# Reshaping a minibinder for a Cytophagales response regulator

Our target is a response regulator from Cytophagales, or possibly one domain of it.

Target sequence: MDKKSVLVVDDERDICMILSAMLEKKGFDVSVAYSHETAEKIIDEIKNKSIAFIDINLPDGDGYSLATRLKKKSNDAIVYLISARETPEDSDLKQSMADGFISKPFSKKEIFEAINNEEL

Starting binder: SRAERVRILRDQLNDDLVRAHKRFLRDLPITMKENGGIDPVDIWFKMAAPARKEAAAIKAKYKKLIAQ

The structures and binding effects we will see are all computed, and however plausible, none has been measured.

## 1. Leucine 13 to alanine

We begin with the starting binder as our template, the best design so far. Its first helix carries Leu13, which rests against the target's Glu86, and we swap leucine 13 to alanine.

Basically, this pushes predicted binding nowhere. Alanine only grazes Glu86, and the binder's Asn14 loses its side-chain hydrogen bond and close fit with that residue. Apparently these contacts contribute little, so we keep the template.

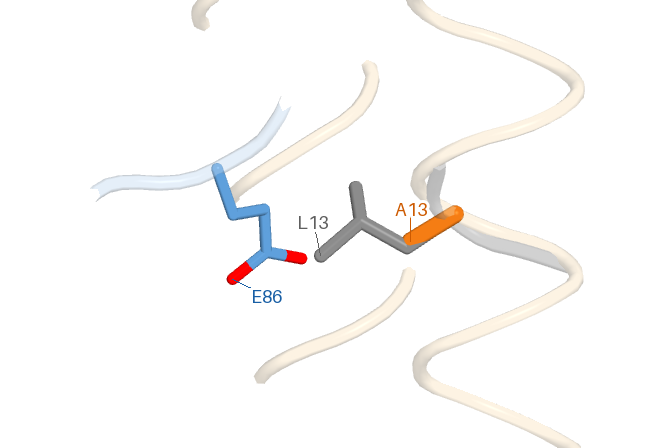
Leucine 13 to alanine beside the target's Glu86, with the old side chain gray, the new one orange and target residues blue. Dashes in these pictures mark polar contacts in a single prediction; some don't hold up in repeat predictions, and the text doesn't count them.

## 2. Arginine 52 to glutamine

On the binder's second helix, we swap arginine 52 to glutamine. The arginine lies against the target's Pro105 and Ser107, hydrogen-bonds to the Pro105 backbone and forms a salt bridge with Glu110.

If this swap goes ahead, the template is expected to be matched as a binder, so it stays. Glutamine gives up Ser107 and the salt bridge but preserves both interactions with Pro105. That suggests the positive charge is optional.

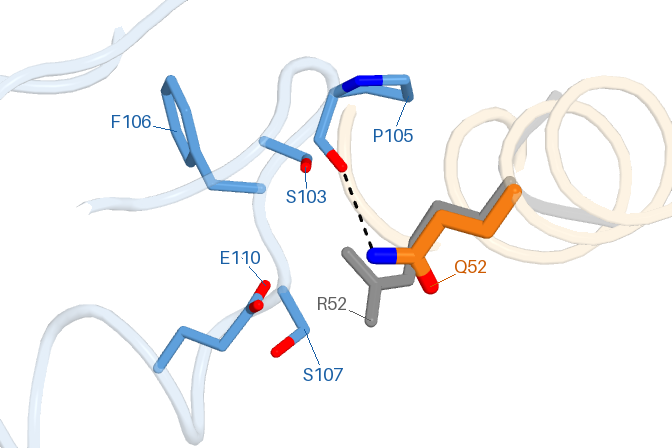
Arginine 52 to glutamine, with the target's Pro105, Ser107 and Glu110.

## 3. Leucine 17 to phenylalanine

Back on the first helix, Leu17 nestles against the target's Arg85 and Glu86. We swap leucine 17 to phenylalanine.

We examine predicted binding for this mutant, and the result is a large loss relative to the template. The ring reaches the same target residues, while the binder's Asn14 loosens its hold on Glu86. But Asn14 did that in the first mutant at no cost, so the contacts don't explain the drop. Perhaps a rigid ring fits this loop poorly. We keep leucine.

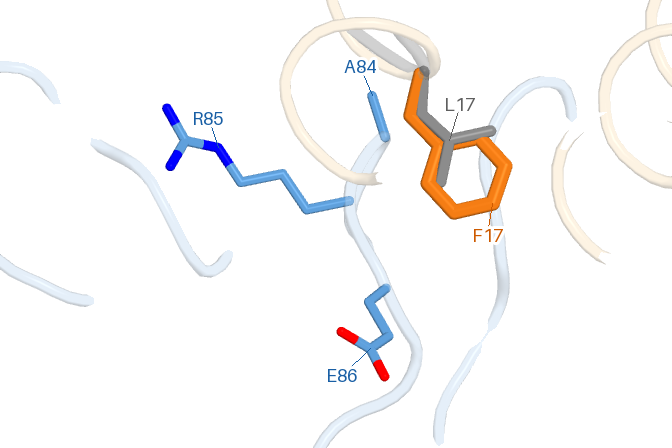
Leucine 17 to phenylalanine, with the target's Ala84, Arg85 and Glu86.

## 4. Arginine 52 to histidine, lysine 59 to glutamate

Now we pair arginine 52 to histidine with lysine 59 to glutamate. The arginine engages the target's Pro105, Ser107 and Glu110, while the lysine just brushes Ser103.

We try the pair, and modelled binding drops, so neither swap is kept. His52 retains only the hydrogen bond to the Pro105 backbone, and Glu59 sits loosely by the target's Glu86 and Thr87. Losing the snug fit against Pro105, which glutamine preserved, may matter. So may placing an acid near Glu86, and we cannot separate these effects.

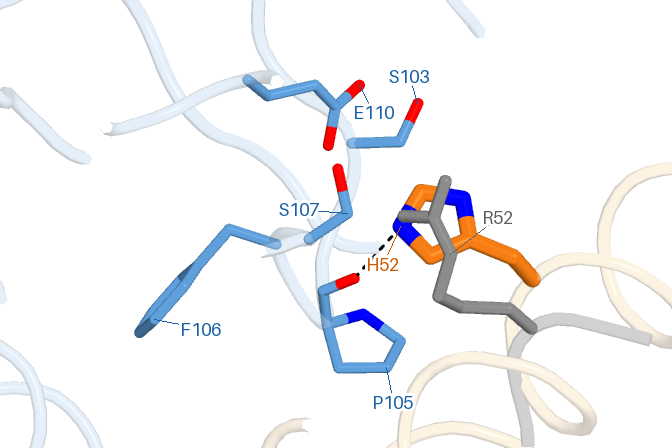
Arginine 52 to histidine, with the target's Pro105, Ser107 and Glu110.

## 5. Valine 41 to alanine

Early in the binder's second helix, Val41 meets the target's Ala21 and Met22. We swap valine 41 to alanine.

Basically, predicted binding stays where it is, and so does the template. Alanine leaves both partners and makes only a glancing contact with the target's Ile18. Burying nonpolar surface usually helps an interface, but this patch seems to be a minor contributor.

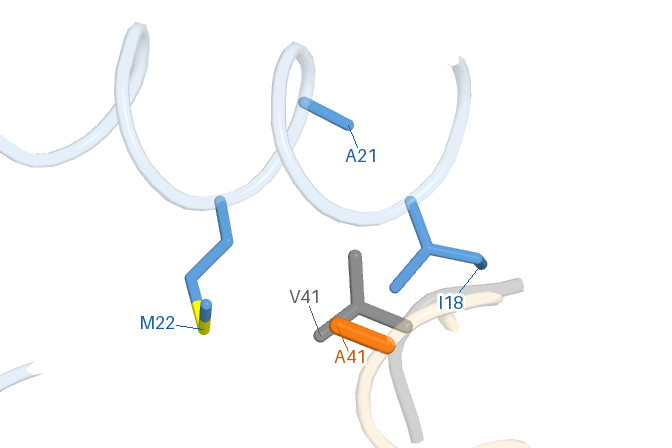
Valine 41 to alanine, with the target's Ile18, Ala21 and Met22.

## 6. Leucine 28 to phenylalanine

The binder's Leu28, on the first helix, leans against the target's Asp14. We swap leucine 28 to phenylalanine.

With this swap, the template is predicted to be outperformed. The ring keeps Asp14 and extends to Met17 and Ile18 on the same target helix. The binder's Trp44 also shifts, gaining the target's Asp14 and leaving Pro105. The likely benefit is that the larger side chain covers nonpolar surface that leucine could not reach. This mutant becomes our template.

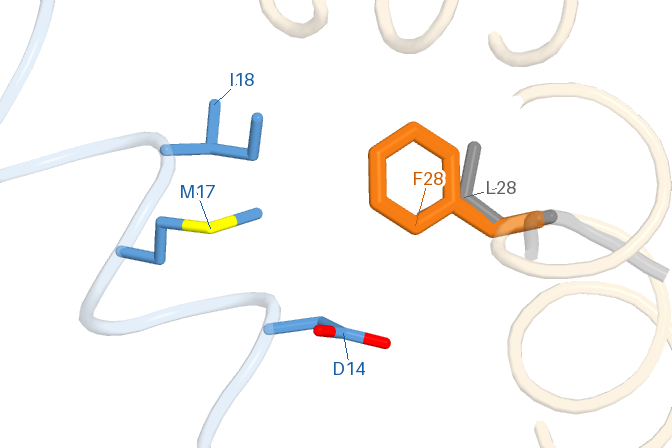
Leucine 28 to phenylalanine, with the target's Asp14, Met17 and Ile18.

## 7. Histidine 21 to arginine, proline 40 to valine

Next come histidine 21 to arginine and proline 40 to valine. The histidine sits among the target's Glu12, Ala84 and Lys104, hydrogen-bonding to Glu12. The proline only skims the target's Ile18.

When we examine computed binding, the result is a large loss, and the template stands. Arg21 makes a salt bridge with Glu12 but brings its positive charge close to Lys104. Val40 settles onto Ile18, while the binder's Phe28 loses that contact and its Val18 and Phe24 lose the target's Arg85 and Pro105, respectively. Charge repulsion is a plausible cause, though replacing the proline could also disturb the fit.

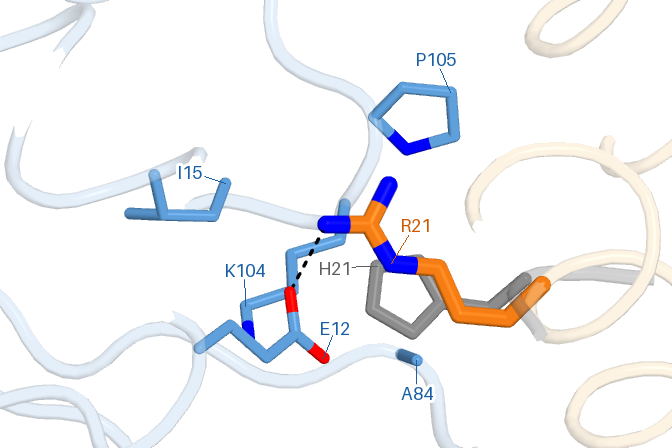
Histidine 21 to arginine, with the target's Glu12, Ala84 and Lys104.

## 8. Proline 29 to alanine, phenylalanine 45 to glutamate

Here we combine proline 29 to alanine with phenylalanine 45 to glutamate. The proline is at the fringe of the target's Asp14, and the phenylalanine spreads across Met22, Phe106, Ser107 and Lys108.

We try them together, and binding rises, by prediction. Glu45 leaves Met22 and Phe106, stays against Ser107 and Lys108, and adds a hydrogen bond to the Lys108 backbone. Ala29 remains peripheral, and the binder's Arg52 loses its salt bridge to Glu110.

Glutamate may suit this polar edge, while alanine may steady the first helix by restoring a backbone hydrogen-bond donor. Neither can claim the credit alone, and both join Phe28 in the new template.

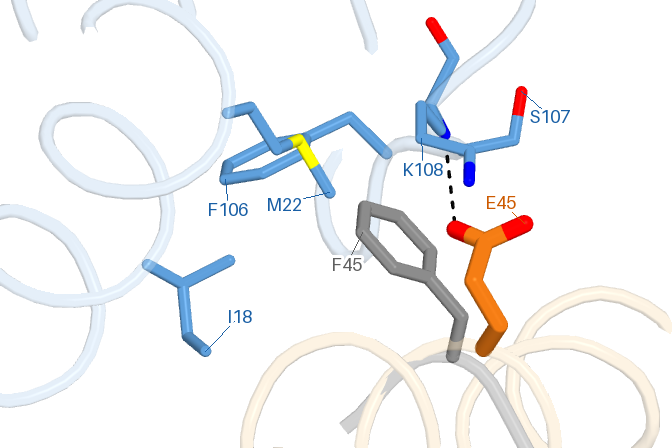
Phenylalanine 45 to glutamate, with the target's Met22, Phe106, Ser107 and Lys108.

## 9. Arginine 10 to alanine

In this template, the binder's Arg10 forms a salt bridge with the target's Glu86. We swap arginine 10 to alanine.

Basically, the swap moves modelled binding neither up nor down, and we pass it over. Alanine has no lasting contact with the target, but the binder's Lys59 leaves Ser103 to pair with Glu86. One positive side chain may be standing in for another.

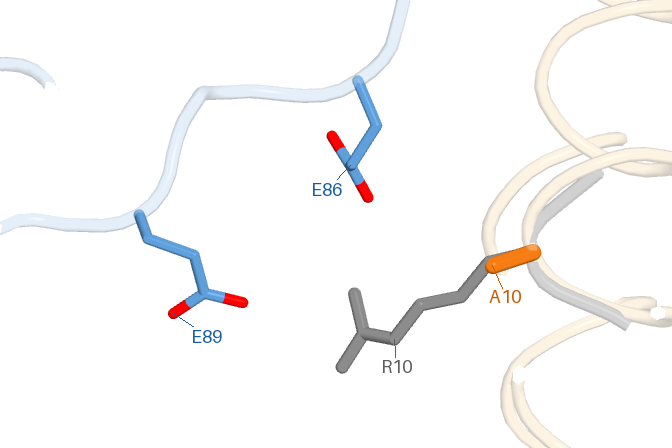
Arginine 10 to alanine, with the target's Glu86 and Glu89.

## 10. Phenylalanine 28 to leucine, alanine 48 to glutamine

We now swap phenylalanine 28 to leucine and alanine 48 to glutamine. The ring covers the target's Asp14, Met17 and Ile18, and the alanine sits against Pro105.

If both go ahead, the mutant is expected to equal the template, which we retain. Leu28 hardly reaches Asp14, while Gln48 keeps Pro105 and adds Ser107. The binder's Trp44 picks up the target's Met22, and Arg52 regains Glu110. These gains may offset the missing ring, or the ring may matter less in this template.

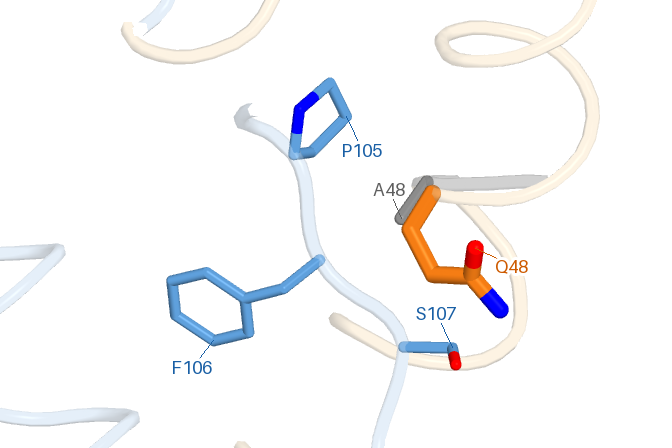
Alanine 48 to glutamine, with the target's Pro105, Phe106 and Ser107.

## 11. Alanine 48 to leucine

Staying with the binder's Ala48 and its contact with the target's Pro105, we swap alanine 48 to leucine on its own.

We examine predicted binding and find parity, so alanine stays. Leucine spans the target's Pro105, Phe106 and Ser107, but the binder's Ala51 and Arg52 no longer lie against Pro105. The larger side chain seems to redistribute contact with this loop without improving the overall fit.

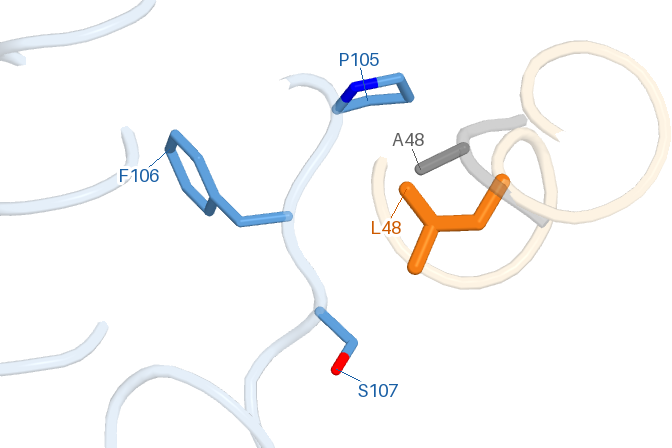
Alanine 48 to leucine, with the target's Pro105, Phe106 and Ser107.

## 12. Methionine 32 to tyrosine, tryptophan 44 to phenylalanine

This mutant carries methionine 32 to tyrosine and tryptophan 44 to phenylalanine. The methionine touches the target's Met17. The tryptophan lies among Ile15, Ile18, Pro105 and Phe106, hydrogen-bonding to the Phe106 backbone.

We try it, and computed binding holds steady, leaving the template in place. Tyr32 still meets Met17. Phe44 loses Pro105 and the hydrogen bond but keeps Ile15, Ile18 and Phe106. Covering that hydrophobic patch may be the main job of position 44.

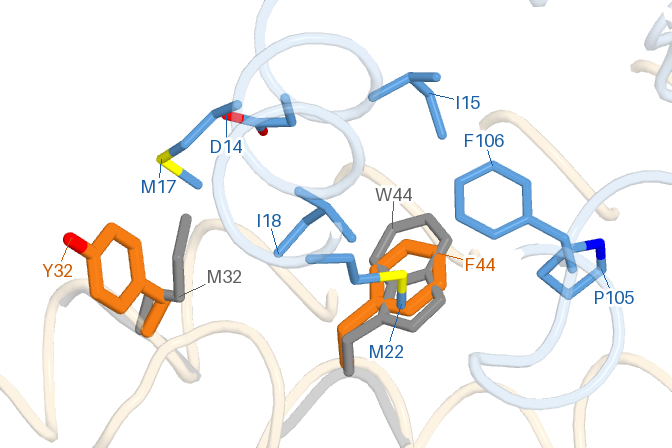
Tryptophan 44 to phenylalanine and methionine 32 to tyrosine, with the target's Ile15, Met17, Ile18 and Phe106.

## 13. Phenylalanine 28 to leucine, lysine 59 to tyrosine

We take phenylalanine 28 to leucine again, now with lysine 59 to tyrosine. The ring's partners are the target's Asp14, Met17 and Ile18, and the lysine hydrogen-bonds to Ser103.

Basically, the pair leaves predicted binding level, and neither swap carries forward. Leu28 makes no stable target contact, while Tyr59 lies against Glu86 and hydrogen-bonds to the Thr87 backbone. The binder's Trp44 again reaches Met22. Compensation is possible, though neither swap is isolated here.

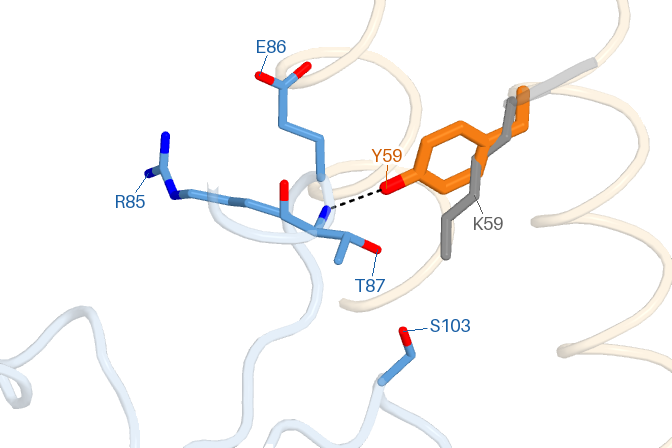
Lysine 59 to tyrosine, with the target's Glu86, Thr87 and Ser103.

## 14. Glutamate 45 to tyrosine, alanine 48 to proline

On the second helix, we swap glutamate 45 to tyrosine and alanine 48 to proline. The glutamate meets the target's Ser107 and Lys108, with its hydrogen bond to the Lys108 backbone, and the alanine touches Pro105.

If these go ahead, the template is predicted to be the far better binder, so we keep it. Tyr45 contacts Met22 and Lys108 without that hydrogen bond. Pro48 still touches Pro105, but the binder's Arg52 lets go of Ser107 and the Phe106 backbone. Since glutamine and leucine were tolerated at 48, proline may be distorting the helix, although losing glutamate could contribute too.

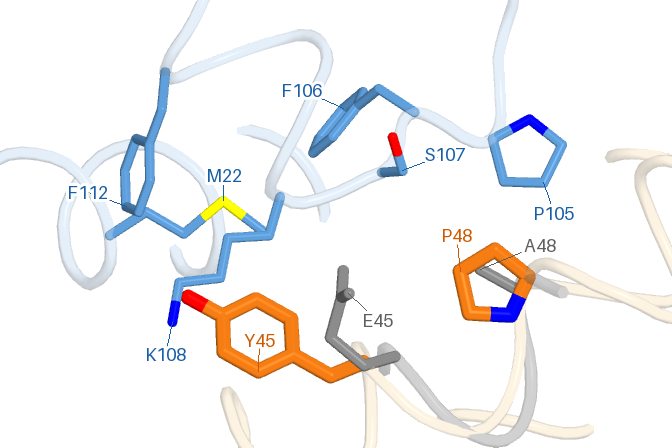
Glutamate 45 to tyrosine and alanine 48 to proline, with the target's Met22, Pro105, Ser107 and Lys108.

## 15. Phenylalanine 28 to leucine, tryptophan 44 to tyrosine

Here phenylalanine 28 to leucine comes with tryptophan 44 to tyrosine. Both original rings touch the target's Ile18. Phe28 also covers Asp14 and Met17, and Trp44 reaches Ile15, Pro105 and Phe106.

We examine modelled binding, and the result is a tie, so the template stays. Leu28 loses steady contact, while the binder's Met32 picks up Asp14. Tyr44 sits against Ile18, Met22 and Phe106 and preserves the hydrogen bond to the Phe106 backbone. Once more, a smaller aromatic ring appears sufficient at 44.

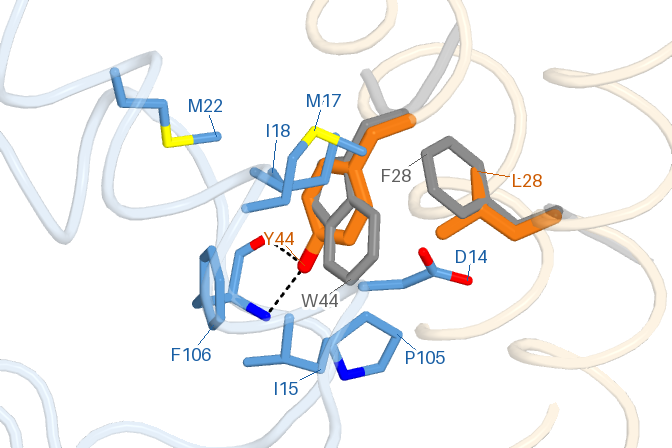
Tryptophan 44 to tyrosine and phenylalanine 28 to leucine, with the target's Asp14, Ile18, Met22 and Phe106.

## 16. Leucine 17 to tyrosine, glutamate 45 to proline

We swap leucine 17 to tyrosine and glutamate 45 to proline. The leucine rests on the target's Arg85, and the glutamate engages Ser107 and Lys108.

We try this mutant, and predicted binding falls, so we set it aside. Tyr17 touches both Arg85 and Glu86, while Pro45 keeps Lys108 but loses Ser107 and the backbone hydrogen bond. Either could be responsible: a ring at 17 fared badly before, and proline can strain a helix.

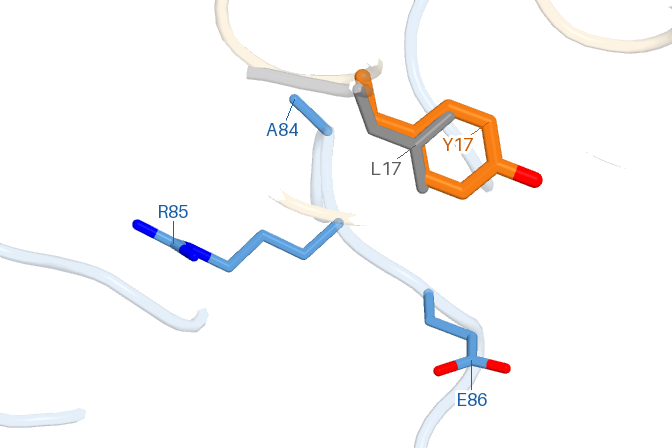
Leucine 17 to tyrosine, with the target's Ala84, Arg85 and Glu86.

## What this target wants

The best design overall is the eighth mutant, carrying leucine 28 to phenylalanine, proline 29 to alanine and phenylalanine 45 to glutamate. It is predicted to bind far better than the starting binder, with a confidently modelled interface.

Final binder: SRAERVRILRDQLNDDLVRAHKRFLRDFAITMKENGGIDPVDIWEKMAAPARKEAAAIKAKYKKLIAQ

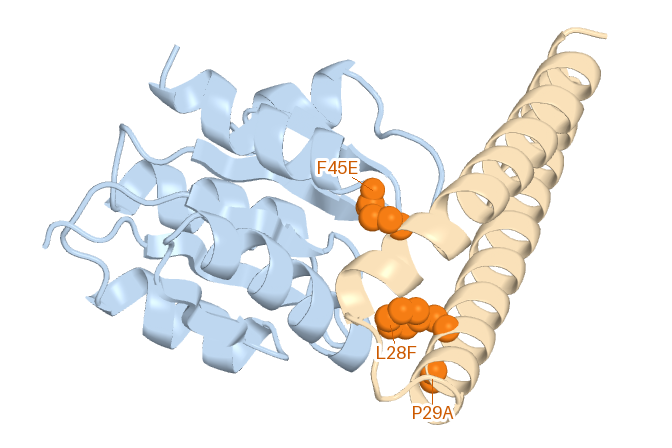
The final complex, with the target pale blue, the binder pale orange and the side chains that differ from the start as orange spheres.

The predictions favor a hydrophobic center with polar edges. At the center, they favor an aromatic side chain at binder position 44, against the target's Ile18 and Phe106. Phenylalanine at 28 extends the coverage to Met17, though leucine keeps pace in later combinations. At the edges, they favor leucine at 17 beside the target's Arg85, histidine at 21 by Glu12, and glutamate at 45 against the Lys108 backbone, together with alanine at 29. Position 52 seems to need a side chain that both lies against Pro105 and hydrogen-bonds to its backbone, while positions 10, 13 and 41 each tolerate alanine.

The predictions argue against an aromatic ring at 17. More tentatively, because these swaps came in pairs, they disfavor arginine at 21 near the target's Lys104, an acid at 59 near Glu86, and proline at 45 or 48 within the binder's second helix.